Shaping an antibody against the RimM PRC barrel

The starting design is an antibody Fv whose heavy and light chains meet around a glycine-rich loop of its target, the PRC barrel domain of ribosome maturation factor RimM from Mesorhizobium japonicum. Every structure here is a computed model, and every effect on binding is predicted from those models rather than measured.

Target sequence: EDEFYHADLVGLEVRDDTGTALGKVVAVHNFGGGDILDVTLAGRKGVLIPFTQAAVPDVSVAEGFVRVDPVAAG

Starting design: VH: EVQLVQSGAEVKKPGSSVKVSCKASGGIFRRYTISWVRQAPGQGLEWMGAIQVIYGTTNYAQKFQGRVTITADESTSTAYMELSSLRSEDTAVYYCARQGHGRGSSNYWGQGTLVTVSS VL: NFMLTQPHSVSESPGKTVTISCTRSSGSGKLVNLQWYQQRPGSAPTTVIYEFKNRPSGVPDRFSGSIDSSSNSASLTISGLKTEDEADYYCQSLDLSAESVIFGGGTKLTVL

Predicted structure:
Amino acid sequence: EDEFYHADLVGLEVRDDTGTALGKVVAVHNFGGGDILDVTLAGRKGVLIPFTQAAVPDVSVAEGFVRVDPVAAG
Amino acid sequence: EVQLVQSGAEVKKPGSSVKVSCKASGGIFRRYTISWVRQAPGQGLEWMGAIQVIYGTTNYAQKFQGRVTITADESTSTAYMELSSLRSEDTAVYYCARQGHGRGSSNYWGQGTLVTVSS
Amino acid sequence: NFMLTQPHSVSESPGKTVTISCTRSSGSGKLVNLQWYQQRPGSAPTTVIYEFKNRPSGVPDRFSGSIDSSSNSASLTISGLKTEDEADYYCQSLDLSAESVIFGGGTKLTVL
């Protein structure tokens, strides 16, 4: 289990598995079943990605990005 | 280690309200989402709602919208669930559960609070 | 909200293997953040599987989870059954559009 402060996640760049920038993290939601990233993705708002190791394998607050796995995220 | 300790059992009359507390220890309370789940005798688990402590953001199951209020007090590391207009079918064990933040987090559950609604 | 359907009960002998299914009702969505809980009589639930197939620390490796995307379902498999495995088991998923948590109806496992 890793922990991330929600404020550190908001604003991070969202990248695909090739490193291509697709969007940004707008918010983090949690209803009691795990964190969900609310992202803009390729110009679309309100895209919800489970914040799991499978769907978001890389997180770098220092470098300003998260990397999503489109198969596990989808 | 994370522990959630809930307030004691209550007996309530129909039409009244109940407020159950859930005190968290271990970890950083403001980083939690605290959820509330009830279980009527012999029945399954039913999600009631949750609070994301740091922002005070609440989500409620449609069934309970208008009757349930979930709050949190960071100074005491305690979450509360208040259910109003009680009926006999609200008799249940009420659990709080804590969801951490980050990848791979899982729930920790309180011991449960029996609320009995009878005339 | 969608429903998560589990068998009401399953039974099996010690040392054998049991599988408990959890199926999301029809609709356009897929299972999200599927978890499995064990609840022994008189006790609070505890997590045995999170994110479909991961075990929390302390959960024996004879507990495993799987997913079948074609039927929009998940399964909990318990091998080498022991009498202490007798409990109720619940799956849980998220309804993202309704911003809510959905529990399955629960399965009573009897170890004979």

Numbering is sequential along each chain. Antibody residues are marked heavy or light, and unmarked residues belong to the target. The target loop runs from F31 to G34, with F31 surrounded by heavy A50, heavy N59, light E99 and light V101. In CDR-H3, heavy H101 hydrogen-bonds to target H6 and D35, while heavy R103 forms a salt bridge with target D2. Each trial makes replacements in the parent, the best design so far.

What does heavy G104R do in CDR-H3?

Prediction: The replacement is neutral. The glycine only grazes target E1, whereas the arginine forms a salt bridge with D2. Meanwhile heavy R31 loses its bridge to E3, so the changes may cancel. The parent stays.

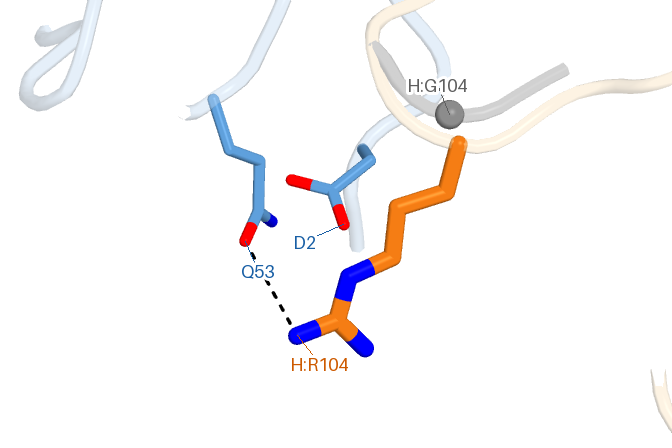
Heavy G104R is shown near target D2 and Q53, with the old side chain gray, the new one orange and target residues blue. These views use one predicted model apiece and draw its polar contacts as dashes; a bond that most other predictions lack is treated as absent in the text.

How does light K30N fare in CDR-L1?

Prediction: Binding is expected to be about the same. The lysine just brushes target G74, and the asparagine makes no lasting contact, so there is probably little at stake here. The lysine is kept.

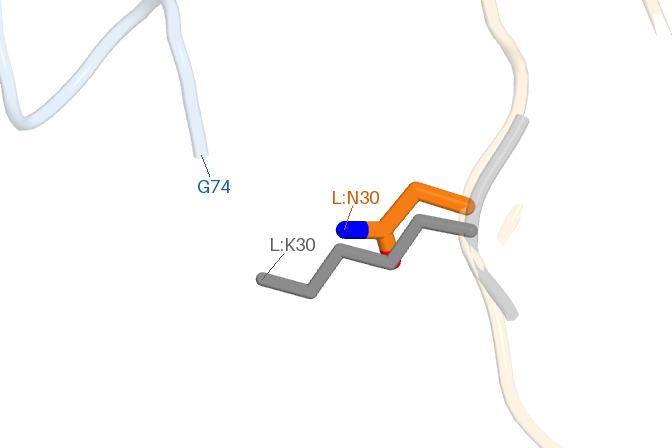
Light K30N is shown with target G74.

What if heavy Q52D in CDR-H2 comes with heavy S105I in CDR-H3?

Prediction: The pair is neutral and is not carried forward. The glutamine hydrogen-bonds to target H6 and the V28 backbone, and the shorter aspartate gives up those bonds. The isoleucine rests against E3, where the serine met E1, and heavy H101 gains a backbone bond with F4. Either the lost bonds matter little or the gains offset them.

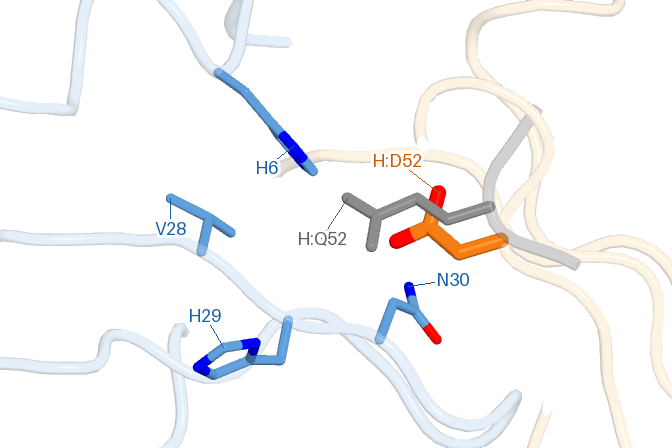
Heavy Q52D is shown with target H6, V28, H29 and N30.

What follows from light N54K in CDR-L2 with light E99K in CDR-L3?

Prediction: By the model, the design is about as likely to bind as the parent, which stays. Light position 54 goes from no stable contact to skimming target Q53. Light K99 lies against F31 just as the glutamate does, suggesting that this contact depends little on the sign of the charge.

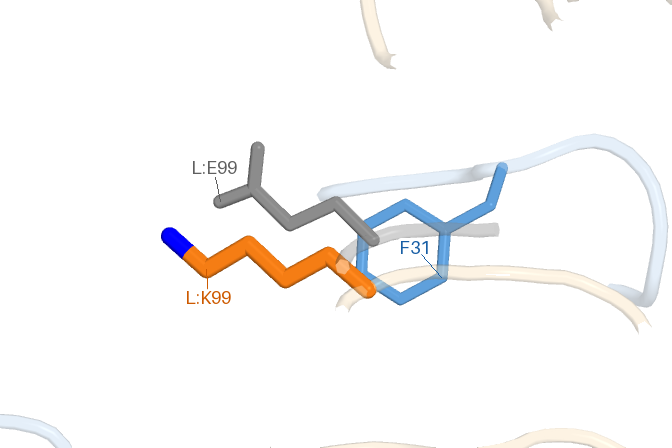
Light E99K is shown beside target F31.

What happens with heavy G104Y in CDR-H3 and light V101Y in CDR-L3?

Prediction: The pair is deleterious and is dropped. In the parent, the glycine hardly reaches target E1 and the valine sits against F31. The variant cannot be placed reliably, so contacts do not explain the result. Crowding by a large ring is plausible, but neither tyrosine can be singled out.

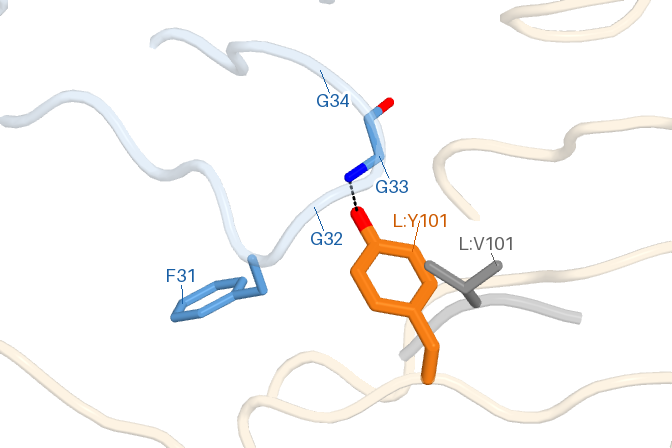
Light V101Y is shown with target F31, G32, G33 and G34.

And light V101E on its own?

Prediction: This is a large predicted loss, and the valine stays. Again the model settles on no dependable pose. Because the valine contacts target F31, a reasonable inference is that this sheltered spot tolerates a charge poorly: a carboxylate is costly to remove from water.

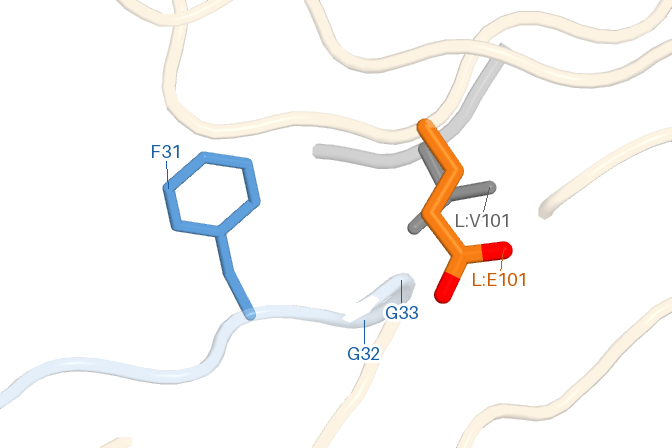
Light V101E is shown with target F31, G32 and G33.

Back in CDR-H2, what does heavy Q52M do?

Prediction: The replacement is beneficial, and this design becomes the parent. The glutamine's hydrogen bonds to target H6 and V28 give way to methionine packing along H29 and N30. Heavy W47, in the framework, also gains a hydrogen bond to the F31 backbone. A flexible nonpolar chain may fit this surface better than glutamine or the short aspartate tried earlier.

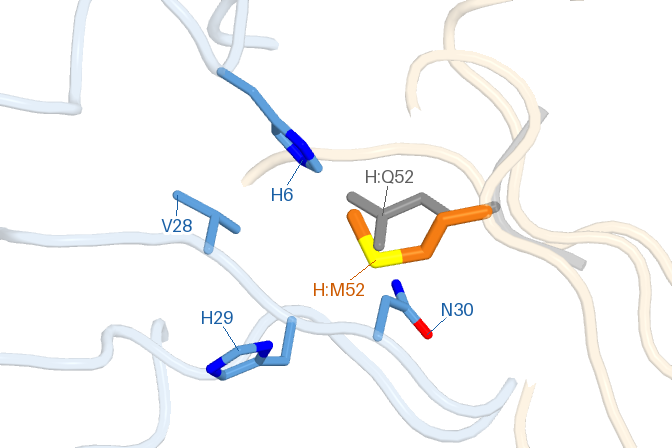
Heavy Q52M is shown with target H6, V28, H29 and N30.

How about heavy N59L in CDR-H2 together with heavy H101K in CDR-H3?

Prediction: The design is expected to be a far weaker binder and is set aside. In the parent, the asparagine contacts target F31 and the histidine lies against H6. The new pose is too uncertain to read. Lysine may be a poor substitute for the histidine ring, but the leucine could equally be responsible.

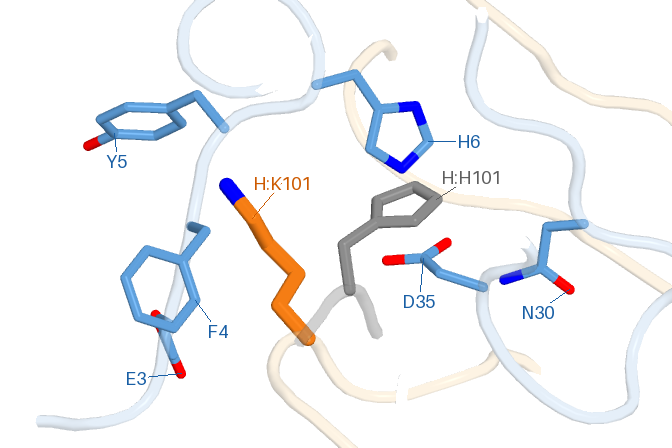
Heavy H101K is shown with target E3, F4, Y5, H6, N30 and D35.

What does light E99I do in CDR-L3?

Prediction: It is predicted to improve binding and joins heavy Q52M in the parent. The glutamate rests only on target F31, while the isoleucine also reaches H29, I36 and L48. Heavy M52 picks up F31 as light V101 lets go of it. This largely hydrophobic patch seems to prefer a branched hydrocarbon to either charge, which fits the neutral trial containing lysine here.

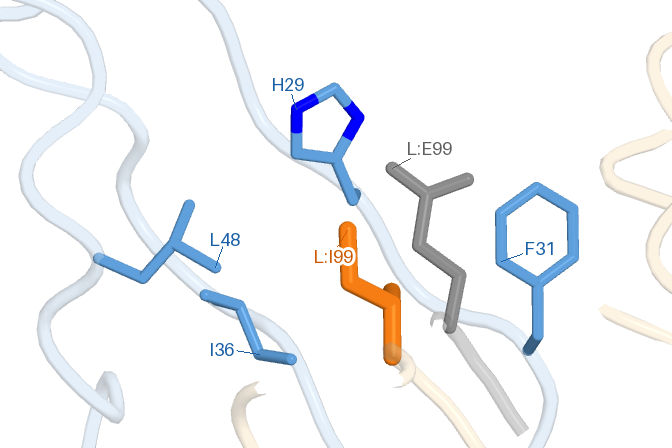
Light E99I is shown with target H29, F31, I36 and L48.

What comes of heavy S35G in CDR-H1 with heavy G100A in CDR-H3?

Prediction: The design is less likely to bind, by the model, so the parent stands. Removing the serine ends a faint contact with target F31 and G32. The alanine meets E3, where the glycine only skirted N30. Light N33, light E51 and light L96 lose contacts with T52, Q53 and P50, respectively, hinting that small heavy-chain changes can shift how the light chain sits.

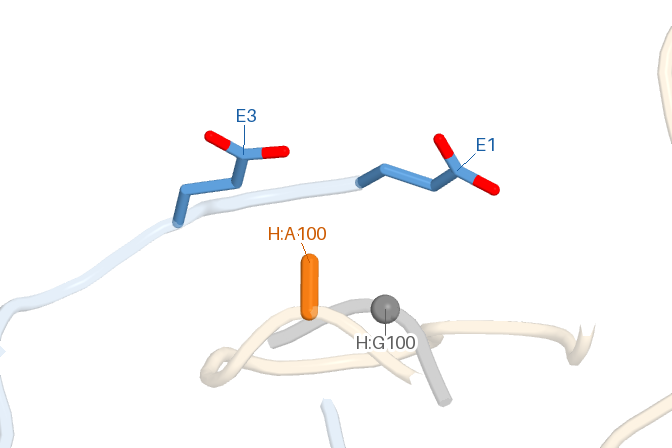
Heavy G100A is shown with target E1 and E3.

What about heavy R31H in CDR-H1 with heavy T58G in CDR-H2?

Prediction: Together they are predicted to impair binding, and neither is kept. The histidine preserves the arginine's packing against target Y5, while the glycine loses the threonine's marginal contact with F31. Hydrogen bonds to the G32 and G33 backbone appear elsewhere, but heavy M52 leaves F31 and the light chain loses contacts with T52 and Q53. The new bonds apparently do not make up the difference.

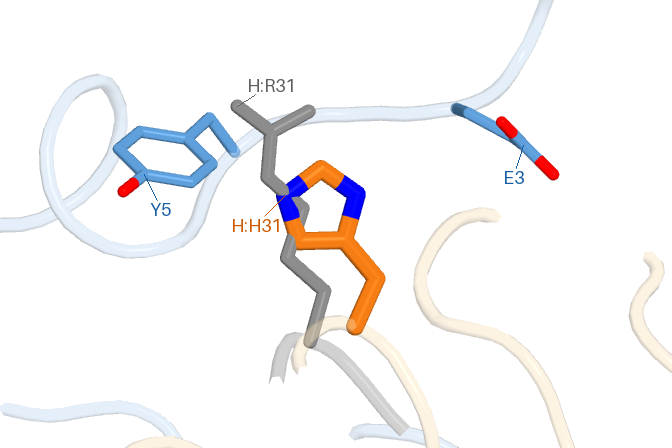
Heavy R31H is shown with target E3 and Y5.

How does the design respond to light N33Q in CDR-L1 with light L94S in CDR-L3?

Prediction: This is a predicted gain, and both replacements enter the parent. The asparagine bonds to the target G33 backbone and touches T52. The longer glutamine lies along G33, G34 and P50 and bonds to the D35 backbone. The serine trades the leucine's packing against G33 and I36 for a hydrogen bond to the G33 backbone, and light Q92 gains a bond to the G32 backbone. Glycines leave their backbone accessible, which may suit these polar side chains, although the credit belongs to the pair.

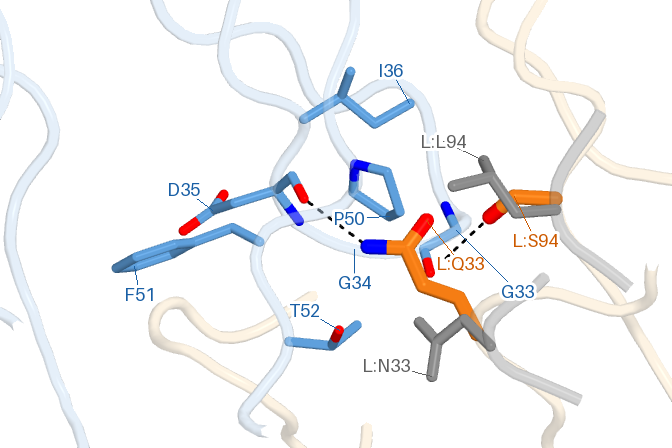
Light N33Q and light L94S are shown with target G33 to I36 and P50 to T52.

What does heavy A50F do in CDR-H2?

Prediction: The replacement is strongly deleterious, and the alanine remains. Both side chains contact target F31, but with the phenylalanine present, heavy W47 loses its hydrogen bond and packing there, and heavy M52 loses F31 too. The larger ring probably crowds the pocket that F31 occupies, outweighing new backbone bonds elsewhere.

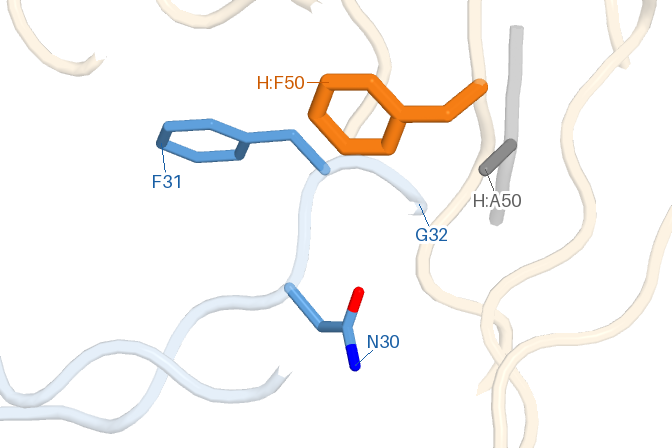
Heavy A50F is shown with target N30, F31 and G32.

What if heavy G102K in CDR-H3 is paired with light V101S in CDR-L3?

Prediction: By the model, this design is far less likely to bind, and the parent is unchanged. The glycine's backbone bond to target D35 disappears, and the lysine leans on E3 instead. The valine, which in this parent sits against G32, becomes a serine that scarcely reaches F31. Heavy T33 and heavy M52 also lose F31. Either replacement could be loosening the fit around the loop.

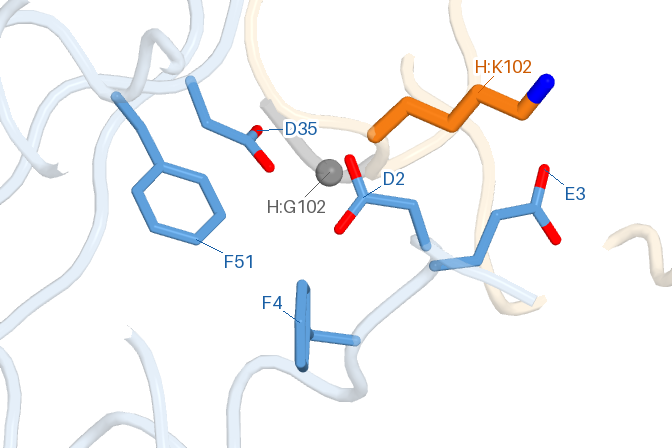
Heavy G102K is shown with target D2, E3, F4, D35 and F51.

What results from heavy T33H in CDR-H1 with heavy H101F in CDR-H3?

Prediction: A weaker binder is expected, so the pair is not adopted. Heavy H33 keeps the threonine's packing against target N30 and bonds to H6, but gives up F31 and the bond to the N30 backbone. Heavy F101 settles against E3 and F4, and its ring cannot make the original histidine's bonds to H6 and D35. These losses may explain the result, though the two effects cannot be separated.

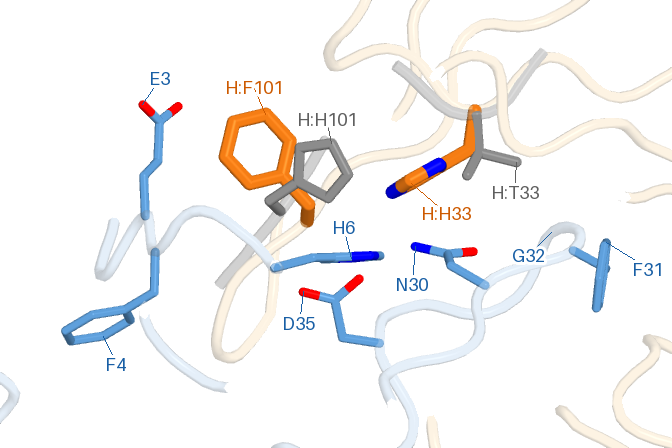
Heavy H101F and heavy T33H are shown with target E3, F4, H6, N30, F31, G32 and D35.

The best design overall carries heavy Q52M, light N33Q, light L94S and light E99I. It is expected to be a far stronger binder than the starting design, and its modelled interface is moderately confident.

Final design: VH: EVQLVQSGAEVKKPGSSVKVSCKASGGIFRRYTISWVRQAPGQGLEWMGAIMVIYGTTNYAQKFQGRVTITADESTSTAYMELSSLRSEDTAVYYCARQGHGRGSSNYWGQGTLVTVSS VL: NFMLTQPHSVSESPGKTVTISCTRSSGSGKLVQLQWYQQRPGSAPTTVIYEFKNRPSGVPDRFSGSIDSSSNSASLTISGLKTEDEADYYCQSSDLSAISVIFGGGTKLTVL

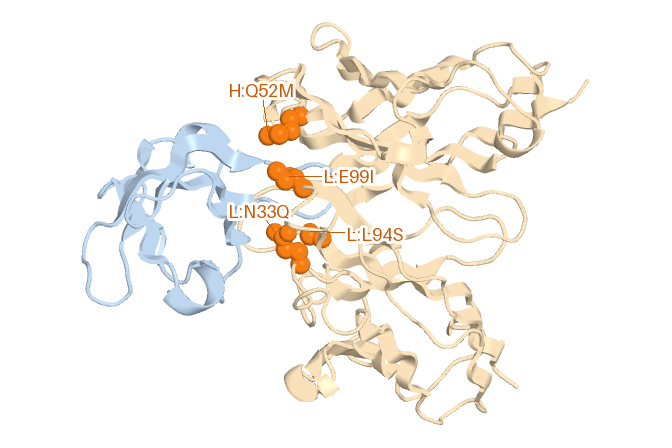
The whole final complex is shown with the target pale blue, the binder pale orange and the side chains that differ from the start as orange spheres.

What, then, does this target want from a binder? The predictions favor a fitted pocket for target F31, with a small side chain at heavy 50, tryptophan at heavy 47, and nonpolar side chains at heavy 52 and light 99. Along target G32 to D35, they favor uncharged polar groups that bond to backbone, as light Q33 and light S94 do together. They also favor keeping heavy T33, heavy H101 and heavy G102, although these were changed only in pairs. Heavy R103 reaches target D2 and F51 to Q53, but no trial tests its importance.

The predictions argue against bulk at heavy 50 and negative charge at light 101, where no design lacking the valine matches its parent. They give little reason to add a salt bridge or hydrogen bond at the expense of existing contacts, especially those around target F31.